Target, a bacterial response regulator: MKTSLRALLVEDSEDDAMLVVRQLRDSGYTVTWERVETAGTMRAALDRRTWDIVICDYQLPSFDGLAALRLLHEAGLDLPVIIVSGTIGEDIAVGAMKAGAHDYLMKGQLARLAPAVERELREAASRRERRLVG

Starting binder, a 118-residue nanobody: QVQLQESGGGLVQAGGSLRLSCAASGTTSRINLMGWYRQAPGKERELVAGILSDGRTRYADSVKSRFTISRDNAKNTVYLQMNSLKPEDTAVYYCAARVLLPKQVIYWGQGTQVTVSS

Here is the predicted structure of the unmutated complex.
Amino acid sequence: MKTSLRALLVEDSEDDAMLVVRQLRDSGYTVTWERVETAGTMRAALDRRTWDIVICDYQLPSFDGLAALRLLHEAGLDLPVIIVSGTIGEDIAVGAMKAGAHDYLMKGQLARLAPAVERELREAASRRERRLVG
Amino acid sequence: QVQLQESGGGLVQAGGSLRLSCAASGTTSRINLMGWYRQAPGKERELVAGILSDGRTRYADSVKSRFTISRDNAKNTVYLQMNSLKPEDTAVYYCAARVLLPKQVIYWGQGTQVTVSS
Repeated sequence: MKTSLRALLVEDSEDDAMLVVRQLRDSGYTVTWERVETAGTMRAALDRRTWDIVICDYQLPSFDGLAALRLLHEAGLDLPVIIVSGTIGEDIAVGAMKAGAHDYLMKGQLARLAPAVERELREAASRRERRLVG
Repeated sequence: QVQLQESGGGLVQAGGSLRLSCAASGTTSRINLMGWYRQAPGKERELVAGILSDGRTRYADSVKSRFTISRDNAKNTVYLQMNSLKPEDTAVYYCAARVLLPKQVIYWGQGTQVTVSS
């Protein structure tokens, strides 16, 4: 039983973005997605459409992944954020999590992406349900 | 669950002004953003201006110095003051209300035409 997933991909590589999309589809999501690689295009996408999750490259030539977390905050959005990195290092993972990312993955380990997405969507739903009780 | 009633719009010459208004009813306590989008023929709908529930405002870069969004909380109504209008502003303008709970959803008004003649 599979659900629709609206995924915003912050990624400068079309090939890398397609690997992410393919991994999610192989796990049974019906994926609607858009790739952005600058702050301006991310801001426009966040304003134009509704999203379930952001999957974000940690470092991009013109726009780093931690700046993406600030842009979500400025837009008033509470979306799950998973950081994906081609660079190995606990310091990068710790930095991403301290900045507010919900999870961190290596690009070489995308098999773990779908479980991470499912967990973060479940956590977001739990947070929203707690707000509805108030 | 949110109903939007919008008014305003019409034909105006370049350099002129218009004021749009939109009143929200229904389950308004969950609205995270209220504002205005626009869509020109053959183009995607884009956010023009919005007010977040915490009072922060957002504007498209193309309108930032010319348009002003404001809100009357007692009436659950937002207004868009559009000054120095250009032919490029010609579009259907939609009032919008965004909620995040349980999932992100945008509710839309019926749309009103704004036409700026040169």

The site centred on two stretches of the target, D47 to D52 and H73 to L77, flanked by R6 on a strand and by R128 and L132 on the last helix. The nanobody's CDR2 lay against target H73 to G76, its framework met target D47 and R48, and CDR3 reached from the loop around target T50 to the last helix. Many of the hydrogen bonds went to the target's backbone.

Residues are numbered sequentially along each chain, not by an antibody scheme. All structures, and all gains and losses in binding, were computational estimates rather than measurements. Each mutant was compared with the parent sequence, meaning the best design up to that point.

## Mutant 1: R56P+P102T

Binder R56 in CDR2 had hydrogen-bonded to the backbone of target H73, and the backbone of binder P102 in CDR3 to target R128. Assessed against the target, R56P+P102T showed a large predicted loss in affinity. No reliable binding pose emerged. Proline cannot donate arginine's hydrogen bond and may have distorted CDR2, although P102T could also have contributed.

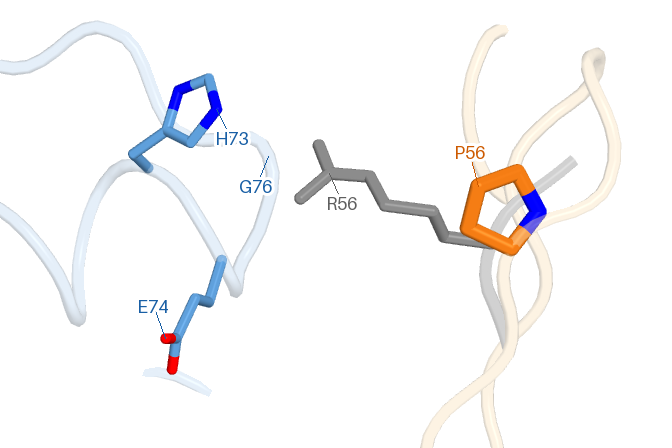
R56P laid onto the parent's pose near target H73, E74 and G76, with the old side chain gray, the new one orange and target residues blue. Dashes in these pictures mark polar contacts in a single prediction; only those that persist from model to model count as bonds in the text.

## Mutant 2: L52R+I106V

Binder L52 had rested against target A75 and G76, and binder I106 against target T50. In this nanobody, L52R+I106V was predicted to reduce binding sharply. The complex could not be modelled with confidence. A long, charged arginine may have fitted poorly against the small target residues, while valine offered less surface for packing.

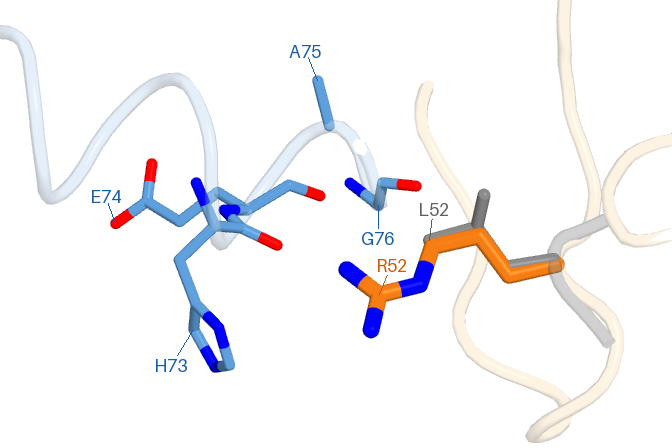
L52R overlaid on the parent's pose, with target H73, E74, A75 and G76.

## Mutant 3: L52I+R56G

Both mutations fell in CDR2, where L52 had covered target A75 and G76 and R56 had bonded to target H73. Engineered into the parent sequence, the pair greatly loosened predicted binding. The nanobody's placement became uncertain. Glycine removed a hydrogen-bonding side chain, and isoleucine branches closer to the backbone than leucine, so either could have unsettled the loop.

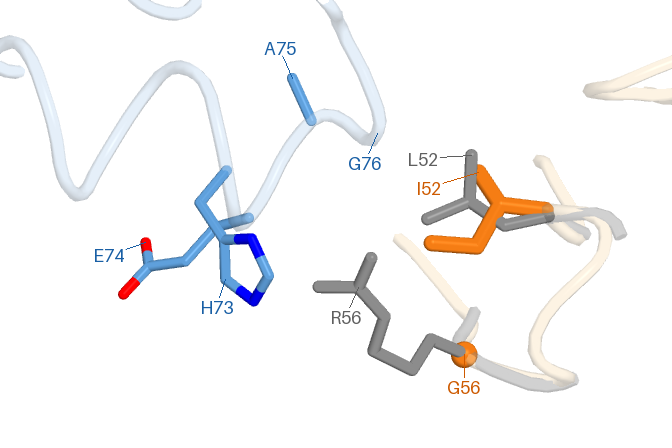
L52I+R56G overlaid on the parent's pose, with target H73, E74, A75 and G76.

## Mutant 4: L101G+K103I

Binder L101 had leaned on target R128 and L132, while binder K103 had formed a salt bridge with target D52, close to target R6. L101G+K103I gave a loss in computed affinity.

Binder G101 only grazed target R128, and I103 made no lasting contact. Neighbouring binder Q104 gained packing against target R128 but lost its contact with target T50 and its hydrogen bond to the W51 backbone. The cost probably reflected both the lost side-chain interactions and this disturbance of CDR3.

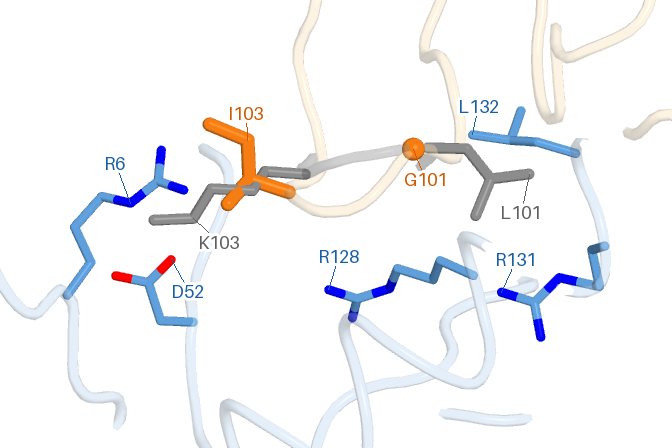
L101G+K103I with target R6, D52, R128, R131 and L132.

## Mutant 5: L52R+R58Y

Binder L52 had contacted target A75 and G76. Binder R58, though near the positive target R43, had made a salt bridge with target D47, a hydrogen bond to the E74 backbone and a packing contact with A75. Together, L52R+R58Y strongly reduced modelled binding. No dependable pose was found. Tyrosine could not keep the salt bridge, a plausible cause, but L52R had already featured in another large loss.

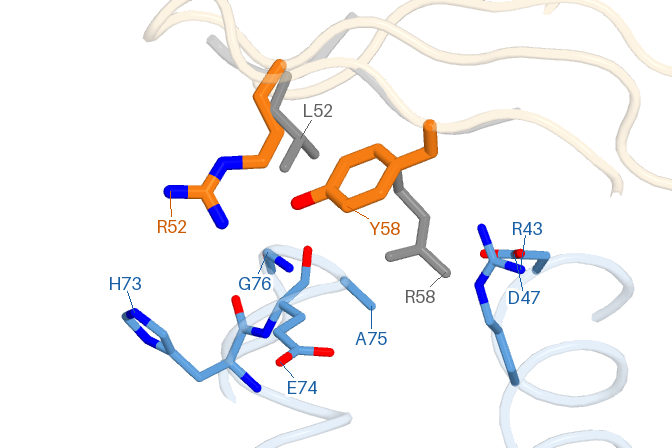
L52R+R58Y overlaid on the parent's pose, with target R43, D47, H73, E74, A75 and G76.

## Mutant 6: R58N+Q104Y

Binder R58 had linked target D47, E74 and A75. Binder Q104 had touched target T50, bonded to the backbone of target W51 and used its own backbone to bond to target R6. Introduced into the parent sequence, R58N+Q104Y was predicted to loosen binding severely. New contacts could not be assigned. Asparagine lacks arginine's reach and charge, and tyrosine may have been too bulky for the glutamine's place.

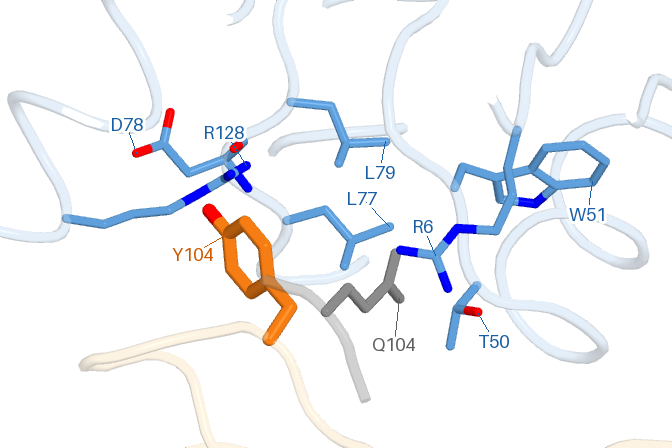
Q104Y overlaid on the parent's pose, with target R6, T50, W51, L77, D78, L79 and R128.

## Mutant 7: R58E+L100Y

Binder R58 had paired with target D47, and binder L100 had sat against target L77. Evaluated against the target, R58E+L100Y showed a steep drop in predicted affinity. The binding geometry was unresolved. Glutamate would probably have been repelled by target D47, and the tyrosine ring may have added crowding.

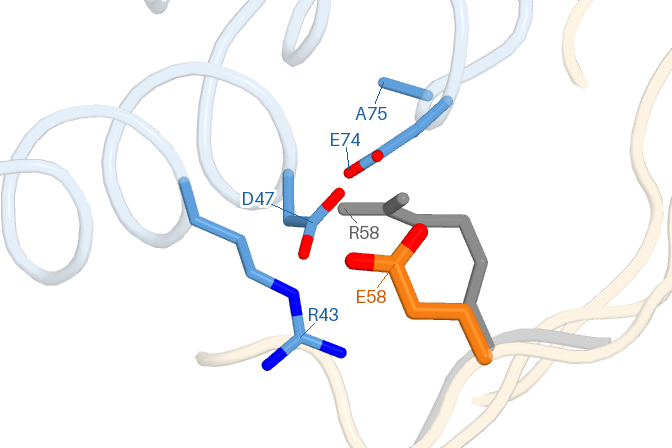
R58E overlaid on the parent's pose, with target R43, D47, E74 and A75.

## Mutant 8: R30G+K103R

Binder R30 in CDR1 had lain against target L132, and binder K103 had paired with target D52. In this nanobody, R30G+K103R boosted predicted binding, and the mutant became the parent sequence.

Binder G30 had no persistent contact. Binder R103 kept the salt bridge to target D52, remained near target R6 and added a hydrogen bond to target S4. Arginine's broad guanidinium group can serve two partners at once, which may explain the gain, although neither mutation was tested alone.

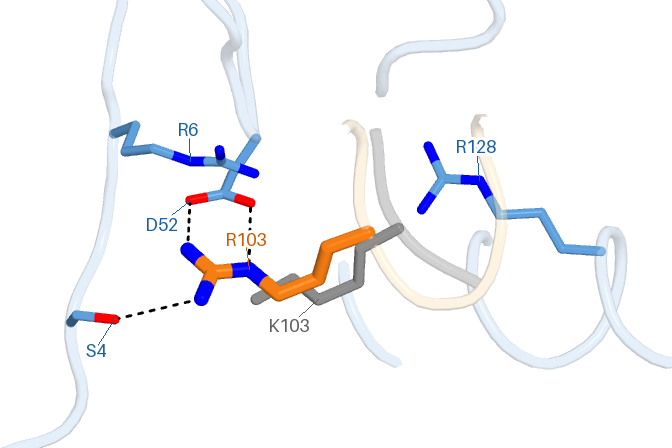
K103R with target S4, R6, D52 and R128.

## Mutant 9: R58W+L101N

Binder R58 had still engaged target D47, E74 and A75, and binder L101 had covered target R128 and L132. Built into the new parent sequence, R58W+L101N greatly weakened modelled binding. No trustworthy complex resulted. The likely costs were the salt bridge, which tryptophan cannot form, and a polar asparagine facing the hydrophobic target L132.

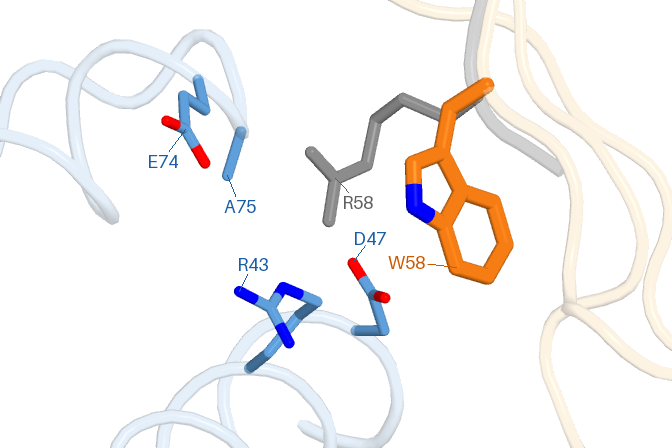
R58W overlaid on the parent's pose, with target R43, D47, E74 and A75.

## Mutant 10: R56T+R103L

Binder R56 had bonded to the backbone of target H73, and binder R103 to target S4 and D52. R56T+R103L brought a large loss in computed affinity. The nanobody could not be placed reliably. Threonine was probably too short to replace arginine, and leucine's side chain can form neither hydrogen bonds nor salt bridges.

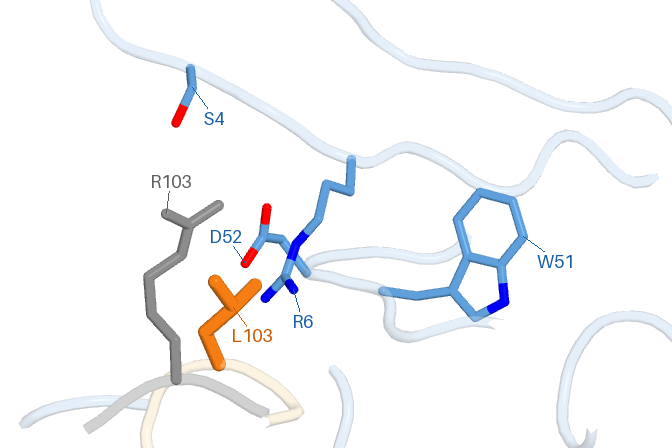
R103L overlaid on the parent's pose, with target S4, R6, W51 and D52.

## Mutant 11: R58N+Q104N

Binder R58 had held target D47, E74 and A75, while binder Q104 had met target R6, T50 and W51. In this background, R58N+Q104N was predicted to reduce binding drastically. The pose was too uncertain to interpret. Q104N kept the amide but shortened its reach; however, R58N, shared with mutant 6, might have accounted for both losses by itself.

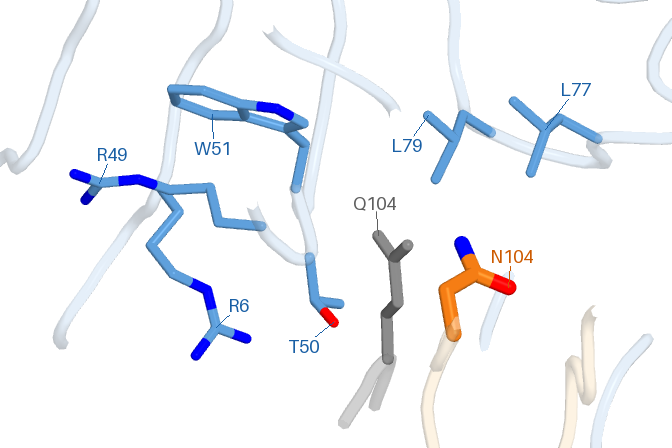
Q104N with target R6, R49, T50, W51, L77 and L79.

## Mutant 12: L101V+P102L

Binder L101 had packed against target R128 and L132, while binder P102 by now only brushed R128. Engineered into the parent sequence, L101V+P102L greatly tightened predicted binding, and both mutations were carried forward.

The backbones of binder V101 and L102 both hydrogen-bonded to target R128, and V101 nestled against target E129 and L132. The unchanged binder L100 gained packing with target L77, D78 and L79. Removing proline's constraint, together with shortening its neighbour, may have let CDR3 settle more closely, but the credit belonged to the pair.

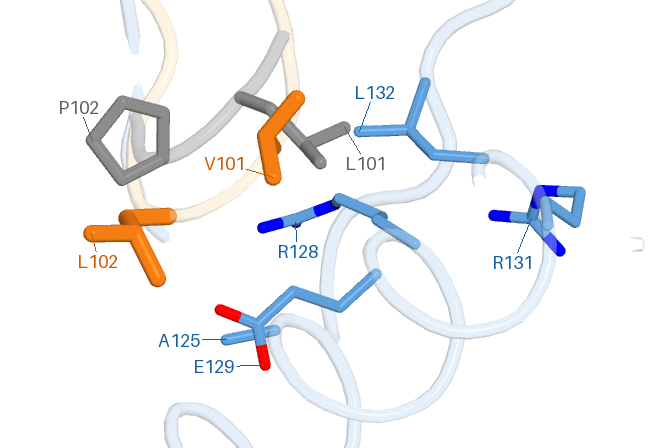
L101V+P102L with target A125, R128, E129, R131 and L132.

## Mutant 13: R56K+L100F

Binder R56 had retained its bond to target H73, and binder L100 had been seated among target L77, D78, L79 and R128. Assessed against the target, R56K+L100F showed a large predicted loss in affinity. No convincing pose remained, despite the conserved charge and hydrophobicity. Side-chain shape therefore seemed to matter at one or both positions.

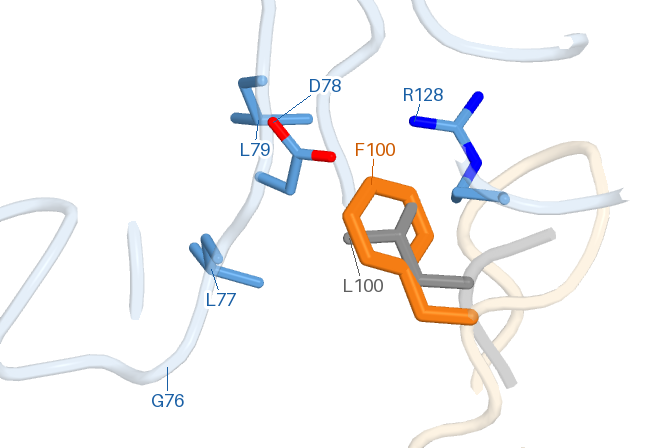
L100F with target G76, L77, D78, L79 and R128.

## Mutant 14: N32K+L100F

Binder N32 in CDR1 had hydrogen-bonded to the backbone of target G76, and binder L100 had contacted target L77 to L79 and R128. Here, N32K+L100F sharply reduced computed binding.

Binder F100 kept the leucine's partners, but K32 lost the hydrogen bond and lay near the like-charged target R131. Binder R98 shifted its hydrogen bonds from the backbone of target A75 and G76 to that of target L46 and D47, and binder R58 lost its bond to target E74. Charge repulsion, the larger ring or both may have displaced this network.

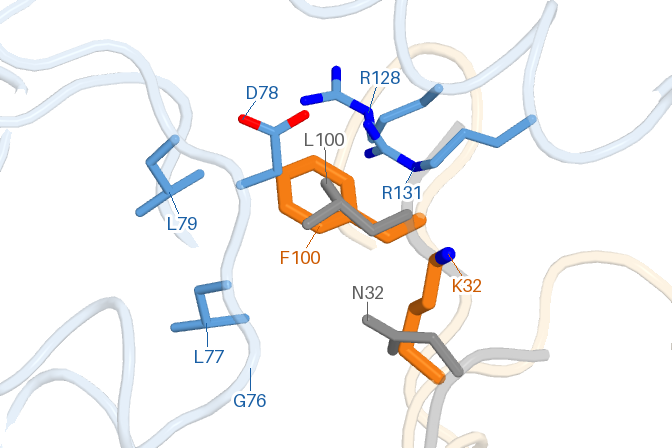
N32K+L100F with target G76, L77, D78, L79, R128 and R131.

## Mutant 15: L100I+R103K

Binder L100 had fitted against target L77 to L79 and R128, and binder R103 had joined target S4 and D52. Placed in the parent sequence, L100I+R103K greatly loosened predicted binding. Its contacts could not be established. Lysine at 103 had supported a bound pose in the starting design, so suspicion fell more on isoleucine's branching, though that mutation was not isolated.

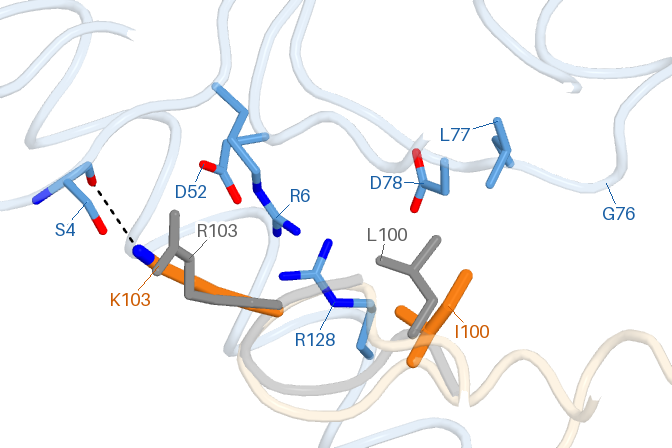
L100I+R103K with target S4, R6, D52, G76, L77, D78 and R128.

## Mutant 16: R58Y+R98K

Binder R58 had bridged target D47, E74 and A75. Binder R98 had bonded to the backbone of target A75 and G76 and rested on target L77. R58Y+R98K produced a large fall in modelled affinity. No clear binding mode was obtained. Tyrosine removed a charge and lysine offers fewer hydrogen-bonding directions than arginine, so both may have weakened the hold around target A75.

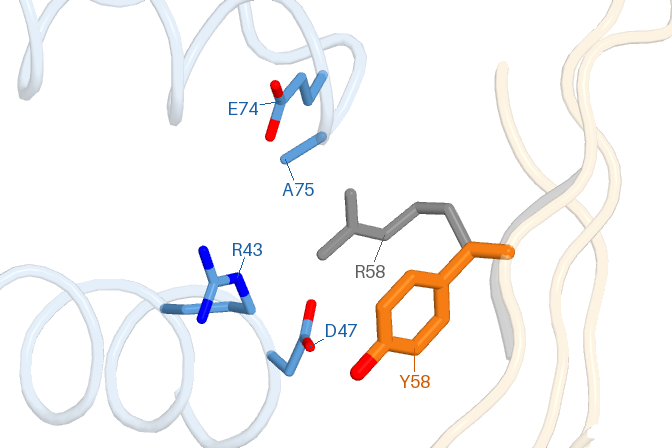
R58Y overlaid on the parent's pose, with target R43, D47, E74 and A75.

## The resulting design

The best design was mutant 12, which carried R30G+L101V+P102L+K103R relative to the start. It was predicted to bind far better than the starting nanobody, with a confidently modelled interface.

Final sequence: QVQLQESGGGLVQAGGSLRLSCAASGTTSGINLMGWYRQAPGKERELVAGILSDGRTRYADSVKSRFTISRDNAKNTVYLQMNSLKPEDTAVYYCAARVLVLRQVIYWGQGTQVTVSS

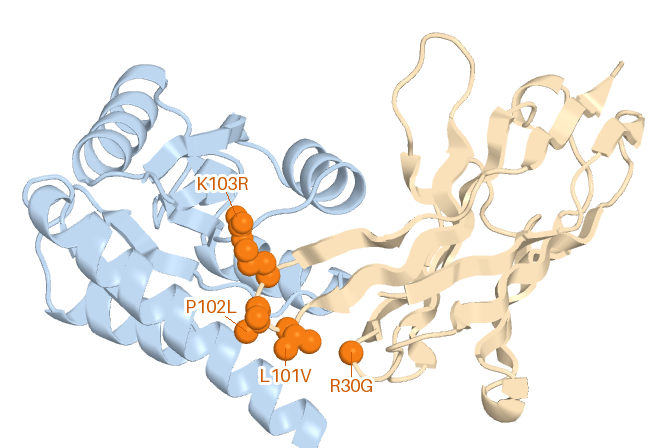
The whole final complex, with the target pale blue, the binder pale orange and side chains that differ from the start as orange spheres.

## What the target wanted

The predictions favored a binder that hydrogen-bonded to the target backbone from H73 to G76, using binder N32, R56, R58 and R98, with L52 packed alongside. They also favored arginines at binder 58 and 103, opposite target D47 and D52. In CDR3, the preferred combination was L100 against target L77 to L79, followed by the hydrophobic V101 and L102, whose backbones bonded to target R128. Binder Q104 and I106 covered the loop at target T50. Framework Y37, E44 and L47 contacted the target but were never varied, while binder R30 appeared dispensable, at least alongside K103R.

Every mutant that altered binder L52, R56, R58, L100 or Q104 was predicted to bind far worse, as were those containing N32K or R98K. Because mutations always came in pairs, these sensitivities remained inferences. On balance, the predictions argued against replacing the final interface's arginines, even with lysine, putting aromatic rings at binder 58 or 100, adding positive charge at 32 or 52, or stripping the hydrophobic side chain from 101.